A proline stands on a loop just past the end of a helix, with glutamates and an arginine nearby. This is the site our nanobody faces on DNA polymerase subunit beta from Alphaproteobacteria, whose sequence here may cover just one domain.

Target: MIDERNIQQIGTLLAEAIGPSRIILFGSFARGDAREESDLDLLVVEPAVENRVREITRLQQLLRPLRIPVDLLVCSVAEMEERRTYSSGAIYWALQEGRIIHDSLG

Starting nanobody: QVQLQESGGGLVQAGGSLRLSCAASGSISSIYSMTWYRQAPGKQREWVATMGSYGEKRYASSVEGRFTLSRDNAKNTVYLQMNSLKPEDTAVYYCNLYQRGRHYWGQGTQVTVSS

The two are predicted to dock like this:
Amino acid sequence: MIDERNIQQIGTLLAEAIGPSRIILFGSFARGDAREESDLDLLVVEPAVENRVREITRLQQLLRPLRIPVDLLVCSVAEMEERRTYSSGAIYWALQEGRIIHDSLG
Amino acid sequence: QVQLQESGGGLVQAGGSLRLSCAASGSISSIYSMTWYRQAPGKQREWVATMGSYGEKRYASSVEGRFTLSRDNAKNTVYLQMNSLKPEDTAVYYCNLYQRGRHYWGQGTQVTVSS
Repeated sequence: MIDERNIQQIGTLLAEAIGPSRIILFGSFARGDAREESDLDLLVVEPAVENRVREITRLQQLLRPLRIPVDLLVCSVAEMEERRTYSSGAIYWALQEGRIIHDSLG
Repeated sequence: QVQLQESGGGLVQAGGSLRLSCAASGSISSIYSMTWYRQAPGKQREWVATMGSYGEKRYASSVEGRFTLSRDNAKNTVYLQMNSLKPEDTAVYYCNLYQRGRHYWGQGTQVTVSS
């Protein structure tokens, strides 16, 4: 089972590699109902995102040595702020229900 | 502890160029990113550009195409080449590094762009 130490380790590793970011835990681990087979759901907010798919791939490669199953979503600060006007989608619900585990956006 | 030192600021005419340096020293991990911010008088500090840990480069839309990051790994130094400078680029420029749960800041370097 993924524990809080693992979660903090992942958040710190991502933030060190990315720089300015907000990292939000959501899904079952944020709700407290995670099971042994549950993936860790994280939303990564960055000041700018050129290519979302490439960034997810890069960050998943960074996390690979930890052998922890992580599902990543990535959005820009601009996209995060646009979500105030939308009430659906995975990014919206991560922002509403998630727990911030790292925040270095100003 | 990590120490950051910016250099390369100065006074330049609009359309001119400057190159800023951010040199990191101390206990620096092998995985780090380095970020430039700037702050004009009376305004909030604003993100400018980030050199990520694997060399990926990201820029604020206001500077993209004009500013270019590079890195000298041997010196733990990131450079910000600033071309086509505008009066709006006038600010104190700071570099920042996040490592082991802590933010490290340089003292800042003044860039002034005259008309």

Every structure and binding effect below is computed by a model, and none is measured. Numbering runs sequentially along each chain, not by an antibody scheme. Each step modifies the baseline, the best design so far.

Initially, the binder's Thr35 and Thr50 rest on that proline, the target's Pro20. Both chains have an Arg58, and the binder's forms salt bridges with the target's Glu46 and Glu55.

## Step 1: Position 100

What does p.Arg100Gly do in CDR3? It is expected to help, and becomes the baseline. Arg100 hydrogen-bonds to the target's Glu16 through its backbone, and glycine keeps that bond, so the long side chain seems dispensable. Elsewhere, the binder's Ser53 gains a hydrogen bond to the target's Ala17 backbone.

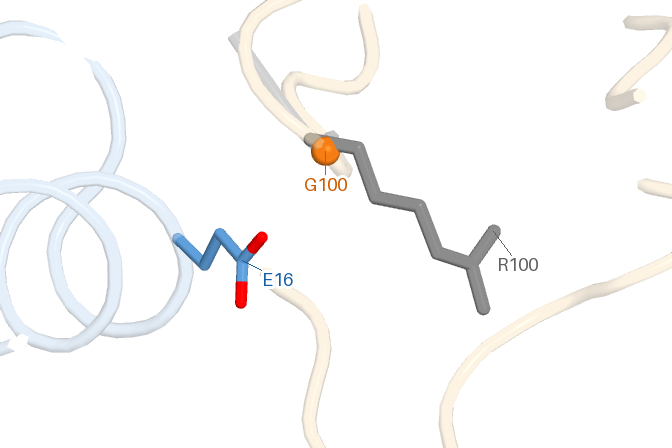
Here p.Arg100Gly appears beside target Glu16, with the old side chain gray, the new residue orange and the target blue. These views use one predicted model apiece and draw its polar contacts as dashes; a bond that most other predictions lack is treated as absent in the text.

## Step 2: Position 98

How does p.Tyr98Asp fare, also in CDR3? It scores far below the baseline. The tyrosine lies against the target's Ala15, Glu16 and His102, while the aspartate variant cannot be placed reliably. A short acid probably covers this partly acidic surface poorly.

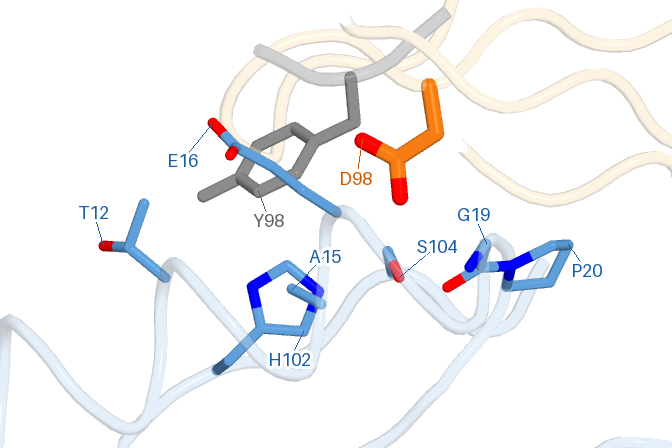
The p.Tyr98Asp replacement is shown near target Ala15, Glu16 and His102.

## Step 3: Positions 52 and 54

What about p.Gly52Thr + p.Tyr54Leu in CDR2? The pair is more likely to bind, by the model, and is carried forward. The binder shifts: Tyr54 lay on the target's Arg58 and Leu62, but Leu54 meets Glu16, while Thr52 grazes the target from Glu16 to Gly19. The binder's Ser33 gives up its hydrogen bonds, and its Tyr98 and His103 reach the target's Ser104. Neither replacement can take the credit alone.

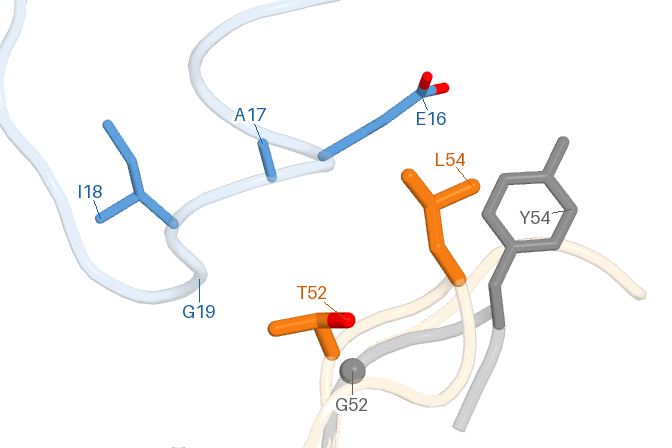
With the old binder laid onto the new pose, p.Gly52Thr + p.Tyr54Leu faces target Glu16 through Gly19.

## Step 4: Positions 35 and 58

Does p.Thr35Val + p.Arg58Ile change the picture? It is expected to hurt badly, and no dependable pose emerges. Valine removes a hydroxyl beside the target's Pro20. In CDR2, isoleucine cannot reproduce arginine's salt bridges or its hydrogen bond to the target's Ile18 backbone. That seems the larger loss, though the effects are not separated.

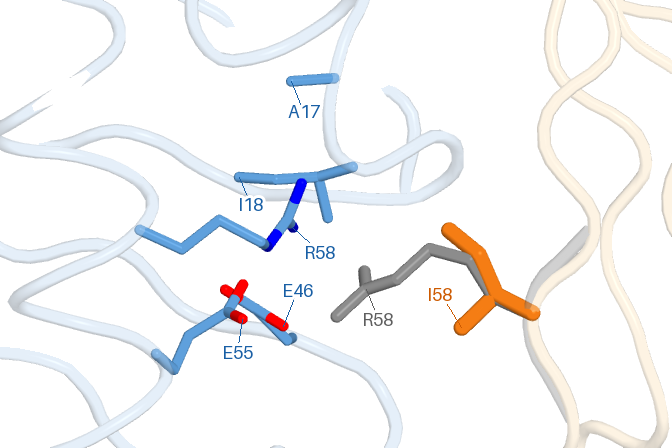
Laid onto the earlier pose, p.Arg58Ile sits near target Ile18, Glu46 and Glu55.

## Step 5: Position 57

What happens with p.Lys57Pro in CDR2? It scores above the baseline and replaces it. Neither side chain touches the target steadily, so proline may work by stiffening the loop. The binder's Leu54 now also meets the target's Ala17, and its Glu56 loses a salt bridge to the target's Arg58.

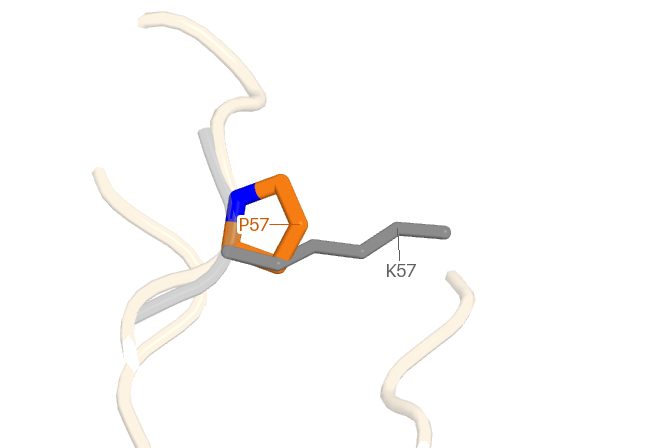
The p.Lys57Pro replacement has no target residue close enough to draw.

## Step 6: Position 58

How is p.Arg58Tyr received? By the model, it is much less likely to bind. The nanobody takes a different pose, with the ring against the target's Pro20, Pro47 and Leu105. These contacts apparently cannot make up for arginine's hold on the target's glutamates.

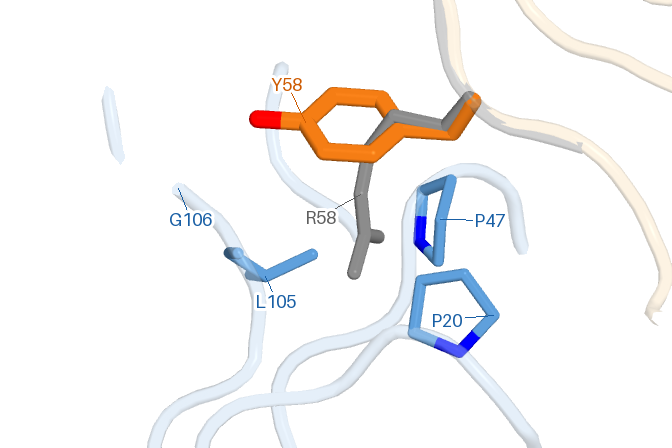
With the old binder laid onto the new pose, p.Arg58Tyr lies by target Pro20, Pro47 and Leu105.

## Step 7: Positions 53 and 58

What comes of p.Ser53Arg + p.Arg58Met? The pair falls far below the baseline, with no trustworthy pose. Ser53 only brushes the target's Glu16, and arginine adds bulk and charge there. Methionine is long but uncharged, so it cannot form salt bridges. Either replacement could be responsible.

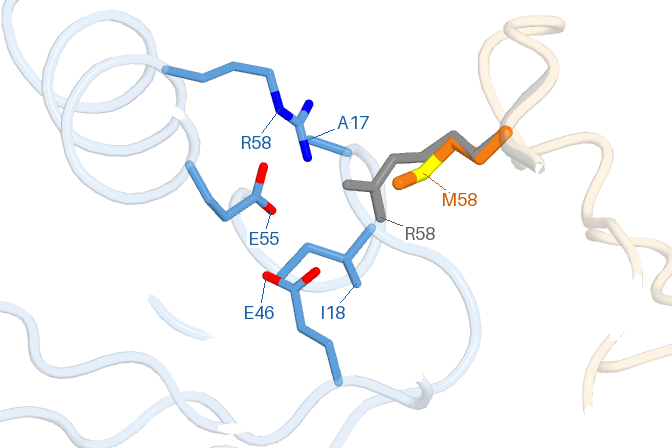
Laid onto the earlier pose, p.Arg58Met is seen with target Ile18, Glu46 and Glu55.

## Step 8: Positions 52 and 54

Where does p.Thr52Ser + p.Leu54Asn lead? It is expected to hurt a great deal. Ser52 hydrogen-bonds to the target's Ala17 backbone and Arg58, and Asn54 also meets that arginine, leaving leucine's spot on Glu16 and Ala17. In the shifted pose, the binder's Arg45 and Arg58 lose their bonds to the target's Gly106 and Ile18, respectively. New hydrogen bonds may not repay what they displace.

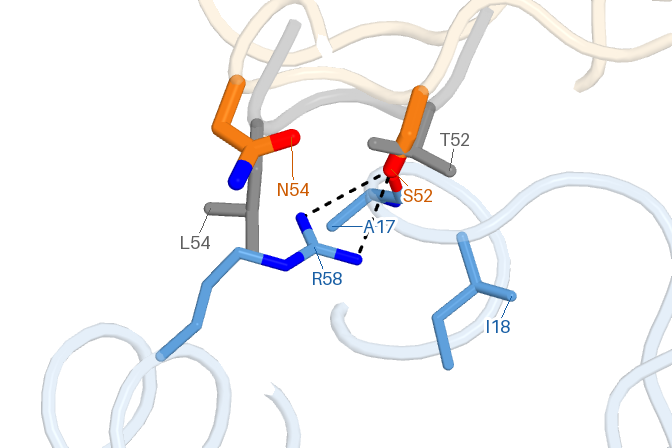
With the old binder laid onto the new pose, p.Thr52Ser + p.Leu54Asn appears near target Ala17 and Arg58.

## Step 9: Position 98

How does p.Tyr98Asp do on the present baseline? Again, it scores far below. Tyr98 now rests on the target's Ser104, which aspartate hardly reaches. The binder's bonds to the target's Gly106 and Ile18 also go, suggesting that the ring steadies more than its own patch.

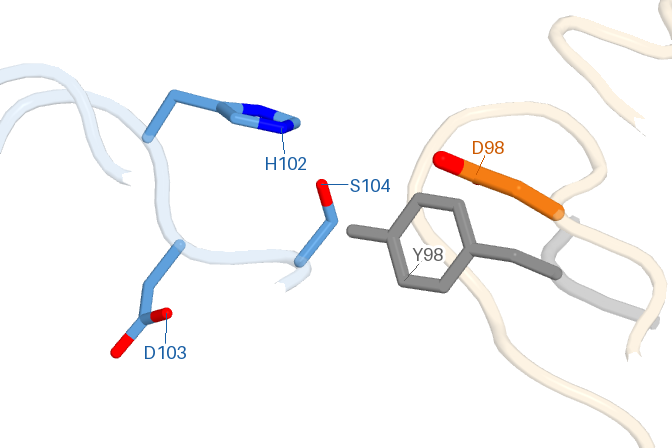
The p.Tyr98Asp replacement is drawn with target His102, Asp103 and Ser104.

## Step 10: Position 98

And p.Tyr98Met? The model finds it far less likely to bind. Methionine settles on the target's Ala15 and Glu16 instead of Ser104, and the binder's Arg45 releases the target's Gly106. A flexible hydrophobic chain seems a poor substitute for the ring.

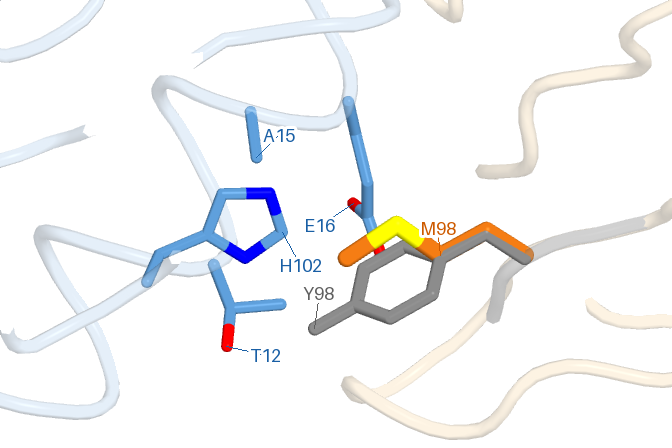
With the old binder laid onto the new pose, p.Tyr98Met sits by target Ala15 and Glu16.

## Step 11: Position 53

What is the effect of p.Ser53Phe in CDR2? It is expected to hurt considerably. Phenylalanine touches more than serine did, reaching the target's Ala17 and Leu62, but the pose shifts and the binder's Leu54 leaves Glu16 and Ala17. The local gain appears to cost the wider fit.

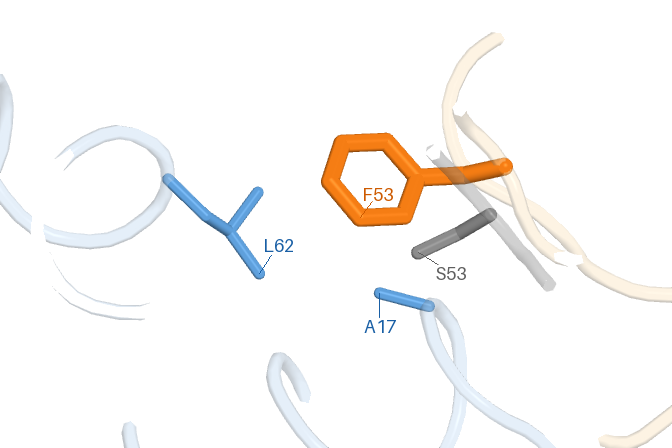
With the old binder laid onto the new pose, p.Ser53Phe meets target Ala17 and Leu62.

## Step 12: Position 98

How does p.Tyr98Ile compare? It lands far below the baseline. The branched side chain meets the target's Gly19 rather than Ser104, and the binder slides, pulling its Leu54 and Arg58 from their contacts along the target's Glu16 to Ile18. Hydrophobicity alone does not seem to suffice.

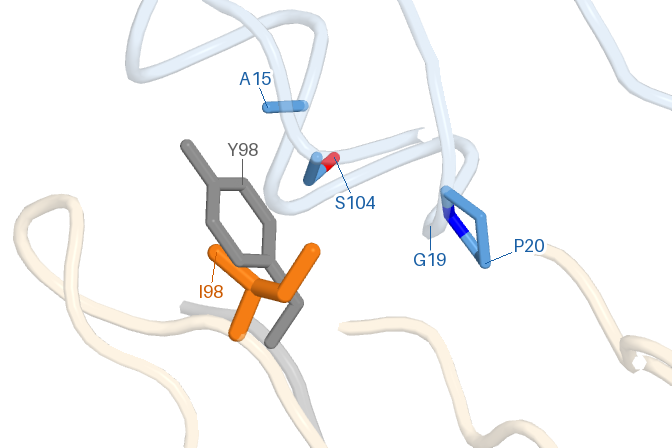
With the old binder laid onto the new pose, p.Tyr98Ile appears near target Gly19 and Ser104.

## Step 13: Positions 54 and 103

What follows from p.Leu54Asp + p.His103Gln? The pair is less likely to bind, by the model. Asp54 trades leucine's contacts for a salt bridge with the target's Arg58 as the pose shifts. In CDR3, His103 hydrogen-bonded to the backbone of the target's Ser104 and Leu105, whereas glutamine just skims Ser104. Both changes could contribute.

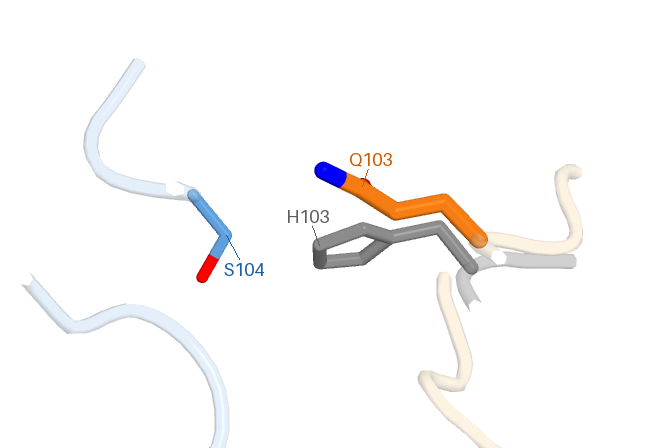
With the old binder laid onto the new pose, p.His103Gln is shown beside target Ser104.

## Step 14: Position 98

What does the model make of p.Tyr98Thr? It is expected to hurt severely, and the binder's placement becomes uncertain. Threonine keeps a hydroxyl, but is probably too short to stand in for tyrosine against the target's Ser104.

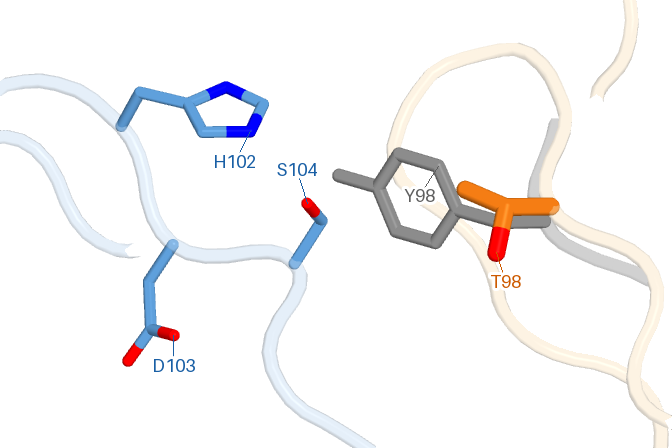
Laid onto the earlier pose, p.Tyr98Thr faces target His102, Asp103 and Ser104.

## Step 15: Position 58

How does p.Arg58Lys turn out? It scores below the baseline, though by less than tyrosine did here. Lysine keeps the salt bridge to the target's Glu46 but loses Glu55 and Ile18, and the pose shifts. Positive charge seems to do part of the job, while arginine's broad guanidinium group can engage several partners at once.

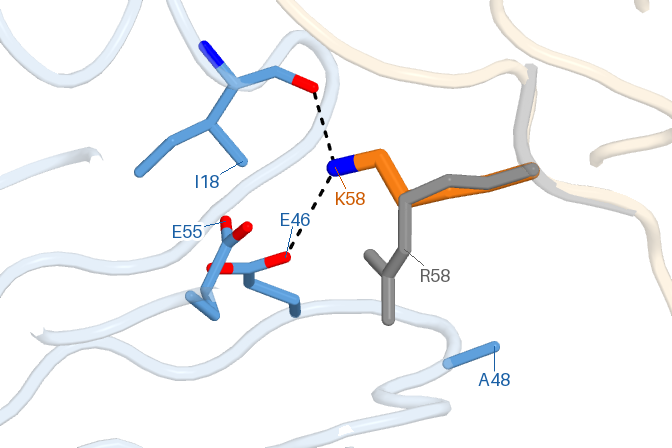
With the old binder laid onto the new pose, p.Arg58Lys is drawn with target Ile18, Glu46 and Glu55.

## Step 16: Position 98

What about p.Tyr98Leu? Binding is much less likely, by the model. Like methionine, leucine swaps the target's Ser104 for Ala15 and Glu16. The binder shifts and its Thr50 leaves the target's Pro20, again suggesting that tyrosine's shape helps set the pose.

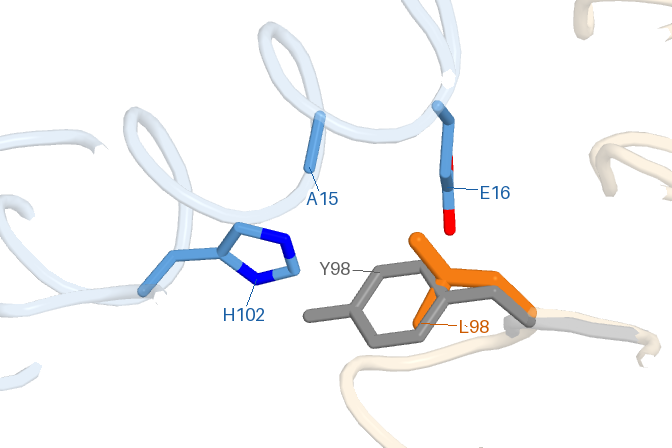
With the old binder laid onto the new pose, p.Tyr98Leu lies near target Ala15 and Glu16.

## Step 17: Position 58

Where does p.Arg58Trp stand? It scores far below the baseline, and the model settles on no convincing pose. Tryptophan can donate a hydrogen bond, but its bulky, neutral ring is probably a poor match for the target's Glu46 and Glu55.

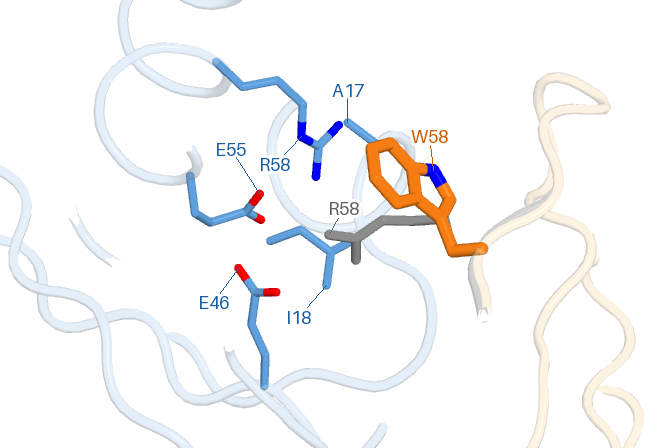
Laid onto the earlier pose, p.Arg58Trp appears among target Ile18, Glu46 and Glu55.

## Step 18: Position 53

What does p.Ser53Asp bring? It is expected to hurt greatly. Where serine grazed the target's Glu16, aspartate forms a salt bridge with the target's Arg58. The binder shifts, and its Arg45, Trp47 and Leu54 all lose contacts. As with phenylalanine, a new partner seems to draw the loop out of position.

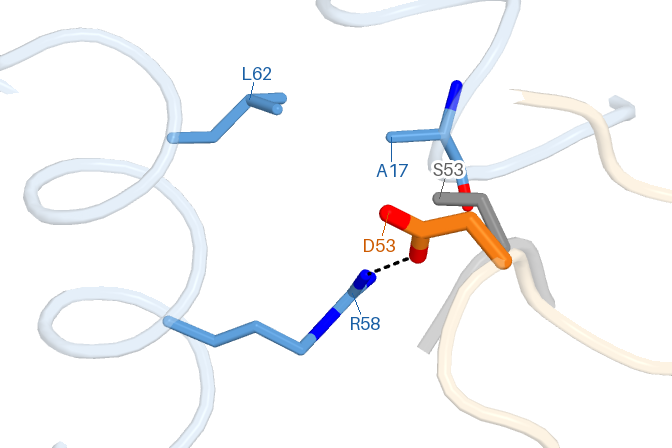
With the old binder laid onto the new pose, p.Ser53Asp is shown with target Ala17, Arg58 and Leu62.

## What the predictions favor

The best design comes from step 5 and carries p.Gly52Thr + p.Tyr54Leu + p.Lys57Pro + p.Arg100Gly. It scores far above the start, with a confidently predicted interface.

Final nanobody: QVQLQESGGGLVQAGGSLRLSCAASGSISSIYSMTWYRQAPGKQREWVATMTSLGEPRYASSVEGRFTLSRDNAKNTVYLQMNSLKPEDTAVYYCNLYQGGRHYWGQGTQVTVSS

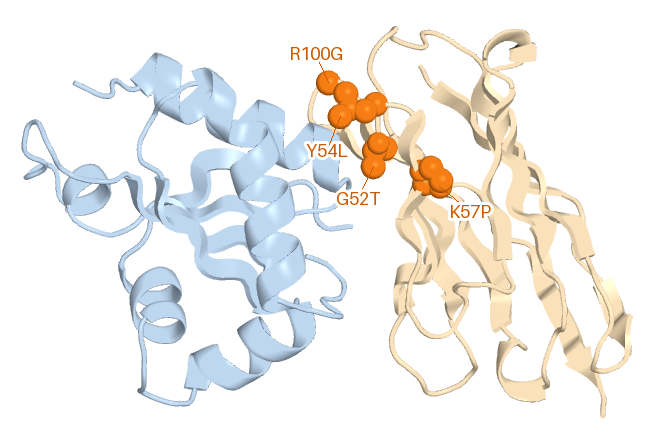
The final complex shows the target in pale blue, the binder in pale orange and the changed side chains as orange spheres.

The predictions favor arginine at binder position 58, linking the target's Glu46, Glu55 and Ile18 backbone. They also favor tyrosine at 98, against the target's Ser104. Every alternative tried there does far worse, though no other aromatic is tested.

In CDR2, the preferred combination is Thr52, a small neutral Ser53, Leu54 against the target's Glu16 and Ala17, and Pro57. Glycine suffices at 100. Around these, the binder's Thr35 and Thr50 cover the target's Pro20, Trp47 covers Pro47 and Ala48, and Ser61 bonds to Glu50. The binder's Arg45, His103 and Trp105 hold the target's tail, from Ser104 to Gly106. None of these surrounding positions is tested alone.

The model argues against removing the charge at binder position 58, shrinking the side chain at 98, or adding bulk or charge at 53. It also gives no reward for reaching toward the target's Arg58: the variants that gain contacts there shift the pose and lose their grip elsewhere.